A loop of prolines, asparagines and a phenylalanine, beside strands that mix greasy and charged side chains, poses a chemical problem: how can a binder cover the nonpolar surface while accommodating the polar groups around it? This site belongs to a cupin type-2 domain-containing protein from Bacteroidia, and the binder is a helical miniprotein of 80 residues. All structures and changes in binding described here are computed, not measured.

Target sequence: MYTTNHKKAELRPNPFNADVRVLFSDNKIDFLHLELEAGKMLAKVKIDVPAYFYTLEGNPEILVDNEKVIADIDDFQYCPAGSEHCINNPGNTKARILVIKSLD

Starting binder, the first running best: SNAERILEELKREGRERVVKYVAEVAYNRLKRDGPDSAARAYGEELKGVDSYEEIERRLSSMSDEELDELALRALREFLR

A model of the two together, with the target as the first chain:
Amino acid sequence: MYTTNHKKAELRPNPFNADVRVLFSDNKIDFLHLELEAGKMLAKVKIDVPAYFYTLEGNPEILVDNEKVIADIDDFQYCPAGSEHCINNPGNTKARILVIKSLD
Amino acid sequence: SNAERILEELKREGRERVVKYVAEVAYNRLKRDGPDSAARAYGEELKGVDSYEEIERRLSSMSDEELDELALRALREFLR
């Protein structure tokens, strides 16, 4: 059995200086914990693989292509391969999101 | 491309921001896969280097063209 916690997981370097922690990663899948301080905005990026977002805390703004939602705790979004996405935290509290990328 | 756009944004913050990003990626590769893997990915100038500070120093002394090429490589890998 493998077990971890985002508080001890390794930071993944990224161009946004965002707190991205690797819960699990192999050739097929990434499980990432994203933490955004109040007001943190990320750049819109297009990815070649599908991504899945699940809100753990706060009310992040999730953009996929030209669709936008303000997510609540336990909300889920699917970002198809080749779509653009952006995750922002326009609110005044911390947001935490589980990000899953299917690499295969 | 996404990588080129993000690089332009980093460069607006300053050359030092680009150096720090590439150094973080190279050091992460060194910790994960060893110094030989990091040198193959981010330049033979990093062969035998085992600290973030020395990686950053060597990247700082590169030409802008060499640094940009390494940064694009790191960004393309991030975006995969």

Q: In the binder's first helix, L10 rests against target P15. Does L10->F compromise recognition of the target?

A: Yes, predicted recognition is compromised, and the variant is dropped. No reliable bound structure emerges; the rigid ring may be too bulky for the space leucine fills.

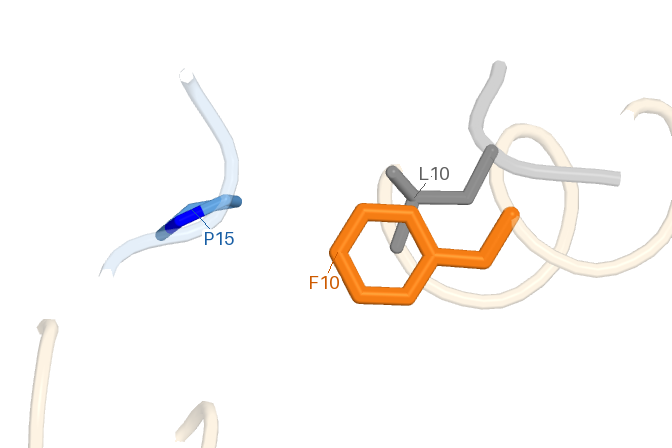
L10->F beside target P15, with the old side chain gray, the new one orange and target residues blue. Dashes in these pictures mark polar contacts in a single prediction; the discussion ignores those that don't recur across predictions.

Q: In the binder's second helix, Y21 covers target N14 and P15, while E24 contacts target P13 and V25 grazes it. Is Y21->W + E24->K + V25->A harmful or helpful to the complex?

A: Harmful, by prediction, so the starting design stays. The variant's placement is uncertain, and a larger ring, a reversed charge and a shortened side chain cannot be judged separately.

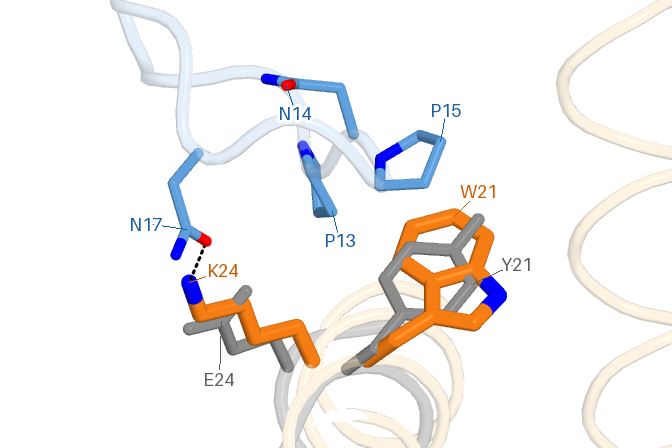
Y21->W and E24->K with target P13, N14, P15 and N17.

Q: L79, in the binder's fifth helix, leans on target V45. Is L79->M best categorised as affinity-enhancing, affinity-reducing or affinity-neutral?

A: Affinity-neutral in the model, and not adopted. Methionine meets target I47 instead and forms a backbone-to-backbone hydrogen bond with target D48, apparently trading one nonpolar contact for a comparable one.

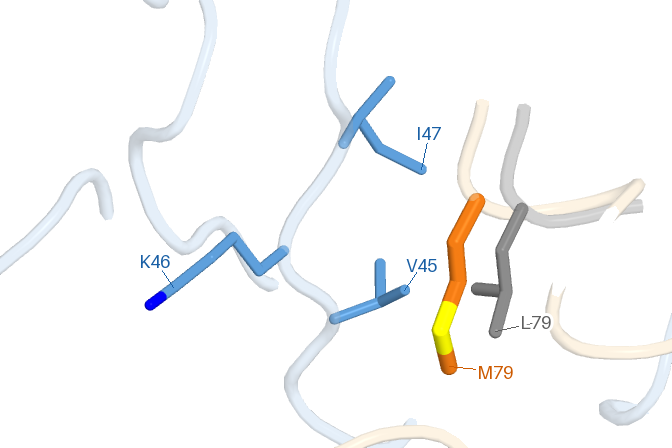
L79->M near target V45, K46 and I47.

Q: E56, in the binder's fourth helix, has no lasting contact with the target. Does E56->K compromise recognition?

A: No, predicted recognition is essentially unaffected, and the running best stands. Lysine makes no stable contact either, which probably explains why reversing this charge matters little.

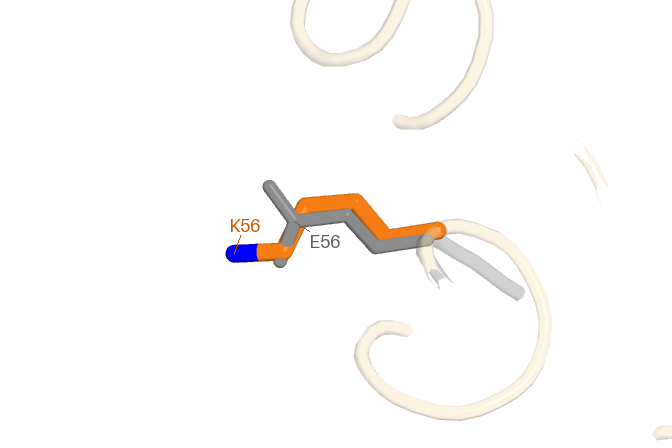
E56->K, with no target residue near enough to draw.

Q: Binder Y21 contacts target N14 and P15, binder F78 lies across both and target F16, and binder L79 meets target V45. Is Y21->M + F78->Y + L79->R harmful or helpful?

A: Very harmful, the prediction says, and the variant is discarded with no dependable binding geometry. Losing a ring while bringing a hydroxyl and a charge to largely nonpolar contacts could be costly, though no single replacement can be blamed.

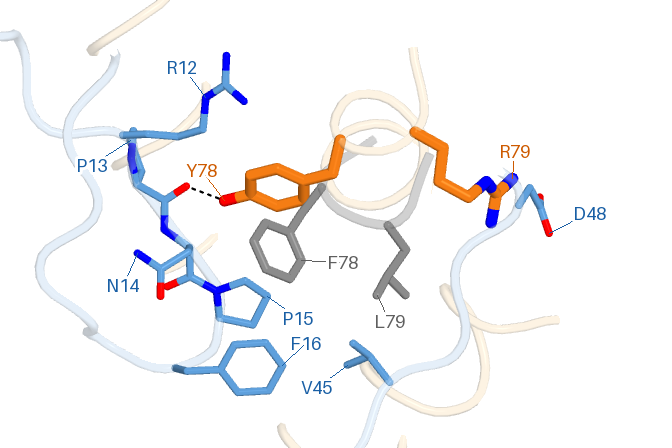
F78->Y and L79->R with target R12 through F16, V45 and D48.

Q: In the binder's second helix, R17 hydrogen-bonds to target N17 and the backbone of target P15, V25 brushes target P13, and N28 sits against that proline. How would you categorise R17->Q + V25->I + N28->K?

A: Strongly affinity-reducing in the model, and not kept. The variant cannot be placed with confidence. Glutamine may be too short to preserve arginine's hydrogen bonds, but either other replacement could contribute.

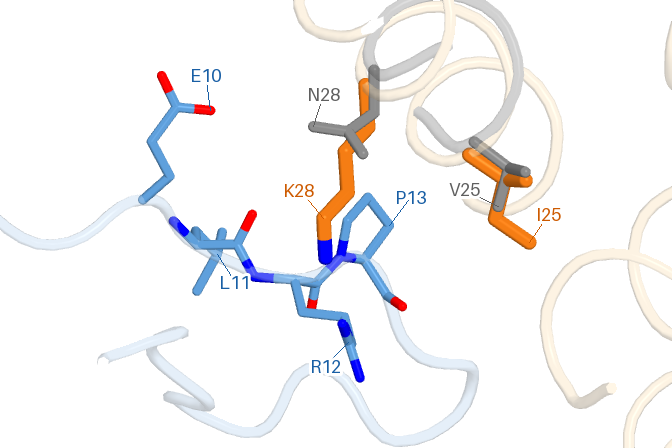
N28->K and V25->I laid onto the earlier design's pose, near target E10 through P13.

Q: Binder F78, in the fifth helix, spans target N14, P15 and F16. Does F78->G compromise recognition?

A: Yes, recognition is predicted to suffer, so F78 stays. Glycine has no lasting hold on the target. Binder N2 gains contact with target V45, and binder I6 with target F16, but these seem not to make up for the missing ring.

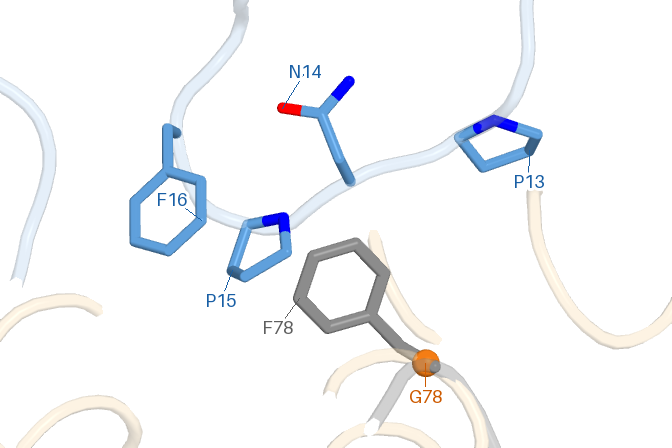
F78->G with target P13 through F16.

Q: Binder E24, in the second helix, touches target P13. Is E24->D harmful or helpful?

A: Neither; it is predicted to be roughly neutral and is not retained. Aspartate keeps both the charge and the proline contact, suggesting that glutamate's extra methylene adds little.

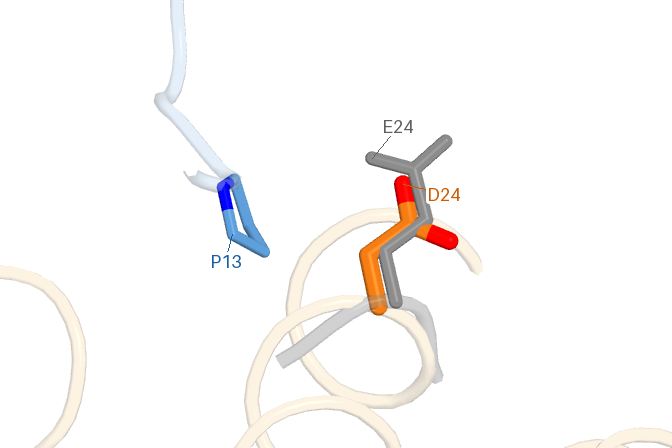
E24->D beside target P13.

Q: N2, in the binder's first helix, lies against target K46 and hydrogen-bonds to its backbone. Which affinity category fits N2->Y?

A: Affinity-enhancing, as modelled, and this variant becomes the running best. Tyrosine contacts target K44, V45, K46 and E84 and hydrogen-bonds to E84. Its broad ring and polar tip plausibly suit this mixed surface, outweighing the loss of asparagine's hydrogen bond and another between binder R5 and the backbone of target K44.

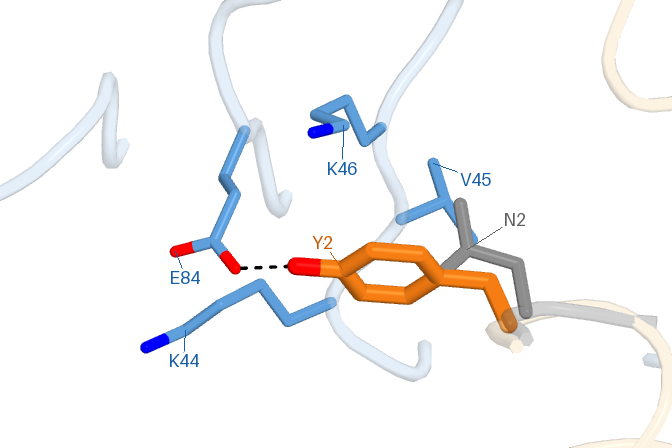
N2->Y with target K44, V45, K46 and E84.

Q: With Y2 in place, binder E24 still has its contact with target P13. Does E24->W compromise recognition?

A: No, predicted recognition improves, and W24 joins the running best. Tryptophan touches target R12 as well as P13, although binder R17 loses its hydrogen bond to target N17. The wide indole probably covers proline and arginine better than a small acid can.

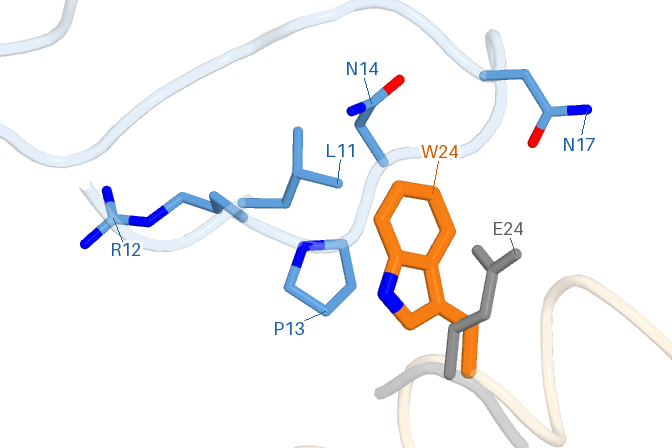
E24->W with target L11 through N14 and N17.

Q: Binder R17, in the second helix, still hydrogen-bonds to the backbone of target P15. Is R17->F harmful or helpful?

A: Very harmful by prediction, so arginine stays. No trustworthy complex is obtained. Phenylalanine's side chain cannot donate a hydrogen bond to a backbone carbonyl, and the earlier variant containing Q17 also fits a need for a long donor here.

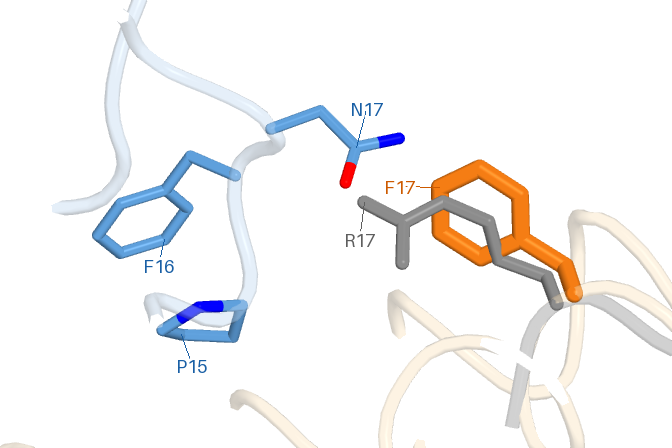
R17->F laid onto the earlier design's pose, near target P15, F16 and N17.

Q: K31, in the binder's second helix, skims target E10; binder F78 covers target N14 through F16, and binder L79 contacts target V45. How would you categorise K31->E + F78->M + L79->F?

A: Strongly affinity-reducing in the calculation, and set aside. The bound arrangement is unresolved. Repulsion between glutamates, loss of the ring at 78 and crowding at 79 are all possible causes.

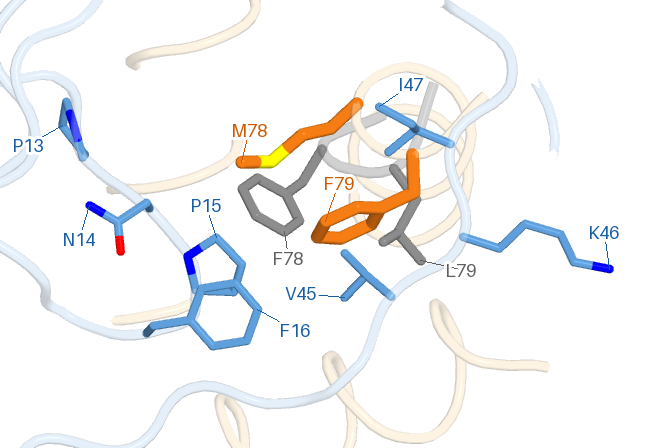
F78->M and L79->F with target P13 through F16 and V45 through I47.

Q: In the binder, I6 of the first helix touches target P15, N28 touches target P13, and loop residue D50 has no persistent target contact. Does I6->L + N28->D + D50->G compromise recognition?

A: No, recognition is predicted to improve, and all three enter the running best. L6 now meets target F16 and V45, D28 keeps the P13 contact, and G50 remains off the interface. Leucine bridging loop and strand is a plausible explanation, but no variant isolates its effect.

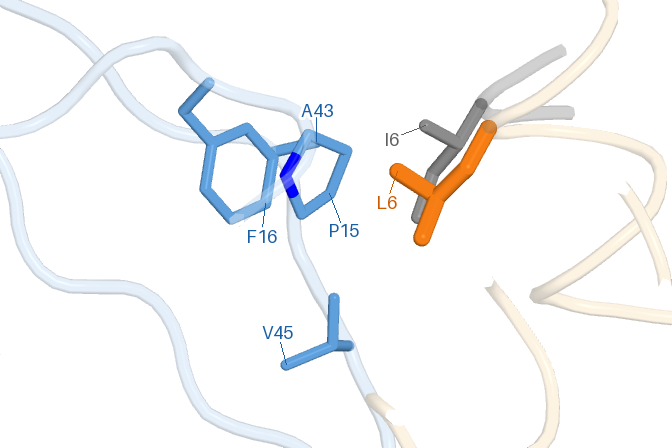
I6->L with target P15, F16, A43 and V45.

Q: Binder V25, in the second helix, makes only glancing contact with target P13. Is V25->A alone harmful or helpful?

A: Harmful in the model, so valine is kept. Alanine grazes the same proline, and the contacts do not explain the decline. Valine may help support the binder's own structure.

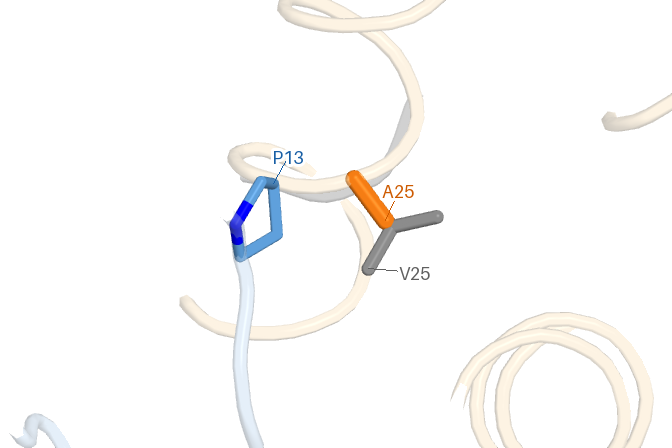
V25->A beside target P13.

Q: Binder Y2, in the first helix, now contacts target V45, K46 and E84, with a hydrogen bond to E84. Which affinity category fits Y2->I?

A: Affinity-reducing, by prediction, and tyrosine remains. Isoleucine still touches target V45 and K46 but loses E84 entirely. Together with the asparagine comparison, this suggests that the position benefits from both reach and a polar tip.

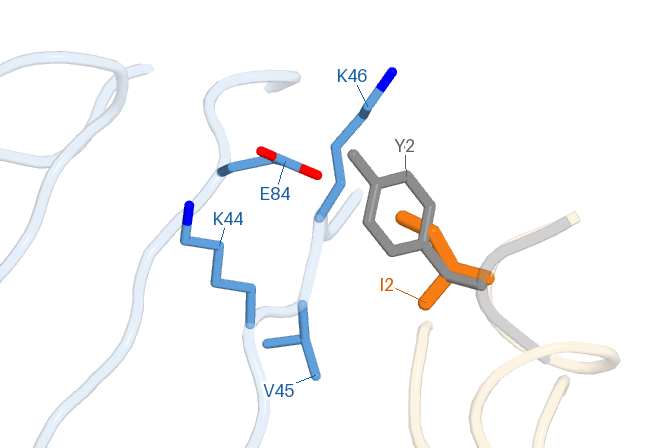
Y2->I with target K44, V45, K46 and E84.

Q: Binder L79, in the fifth helix, still rests against target V45. Does L79->G compromise recognition?

A: Yes, predicted recognition is severely compromised, and the variant is dropped. Glycine forms a backbone hydrogen bond with target D48, but the V45 contact disappears and binder L6 loses target F16. Methionine makes the same bond without a predicted penalty, so the missing nonpolar side chain is the likely cause.

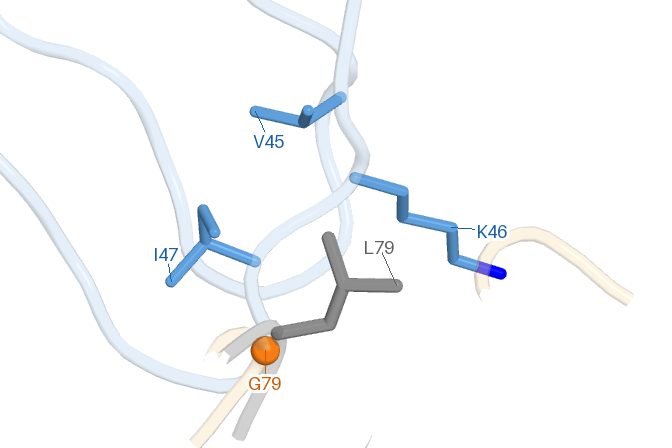
L79->G near target V45, K46 and I47.

The overall best design carries N2->Y + I6->L + E24->W + N28->D + D50->G. It is predicted to bind far better than the start, with a confidently modelled interface in which binder W24 extends along target L11 through N14.

Final binder: SYAERLLEELKREGRERVVKYVAWVAYDRLKRDGPDSAARAYGEELKGVGSYEEIERRLSSMSDEELDELALRALREFLR

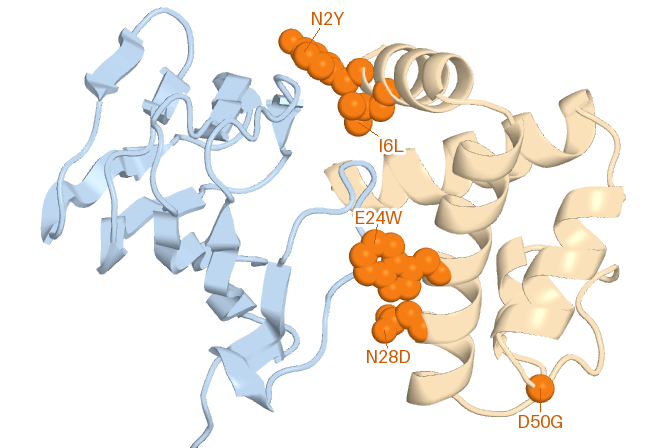
The final complex, with the target pale blue, the binder pale orange and side chains that differ from the start as orange spheres.

For this target, the predictions favor covering the P13 to F16 loop and nearby V45 with rings and aliphatic side chains, supported by well-placed hydrogen bonds. On the binder, that means tryptophan at 24 along the loop, phenylalanine at 78 across it, and a long donor, arginine, at 17 for the target's P15 backbone. Tyrosine is favored at 2 to reach target E84, and leucine at 79, where methionine also serves in the starting design. Binder L6, L10, Y21, D28 and L75 complete the interface, though among these only L10 is tested alone.

The predictions disfavor phenylalanine at binder positions 10 and 17, glycine at 78 or 79, isoleucine at 2 and alanine at 25. Extra bulk appears useful where it finds more target surface to cover, and costly where it may crowd an existing contact or remove a hydrogen bond to the target's loop backbone.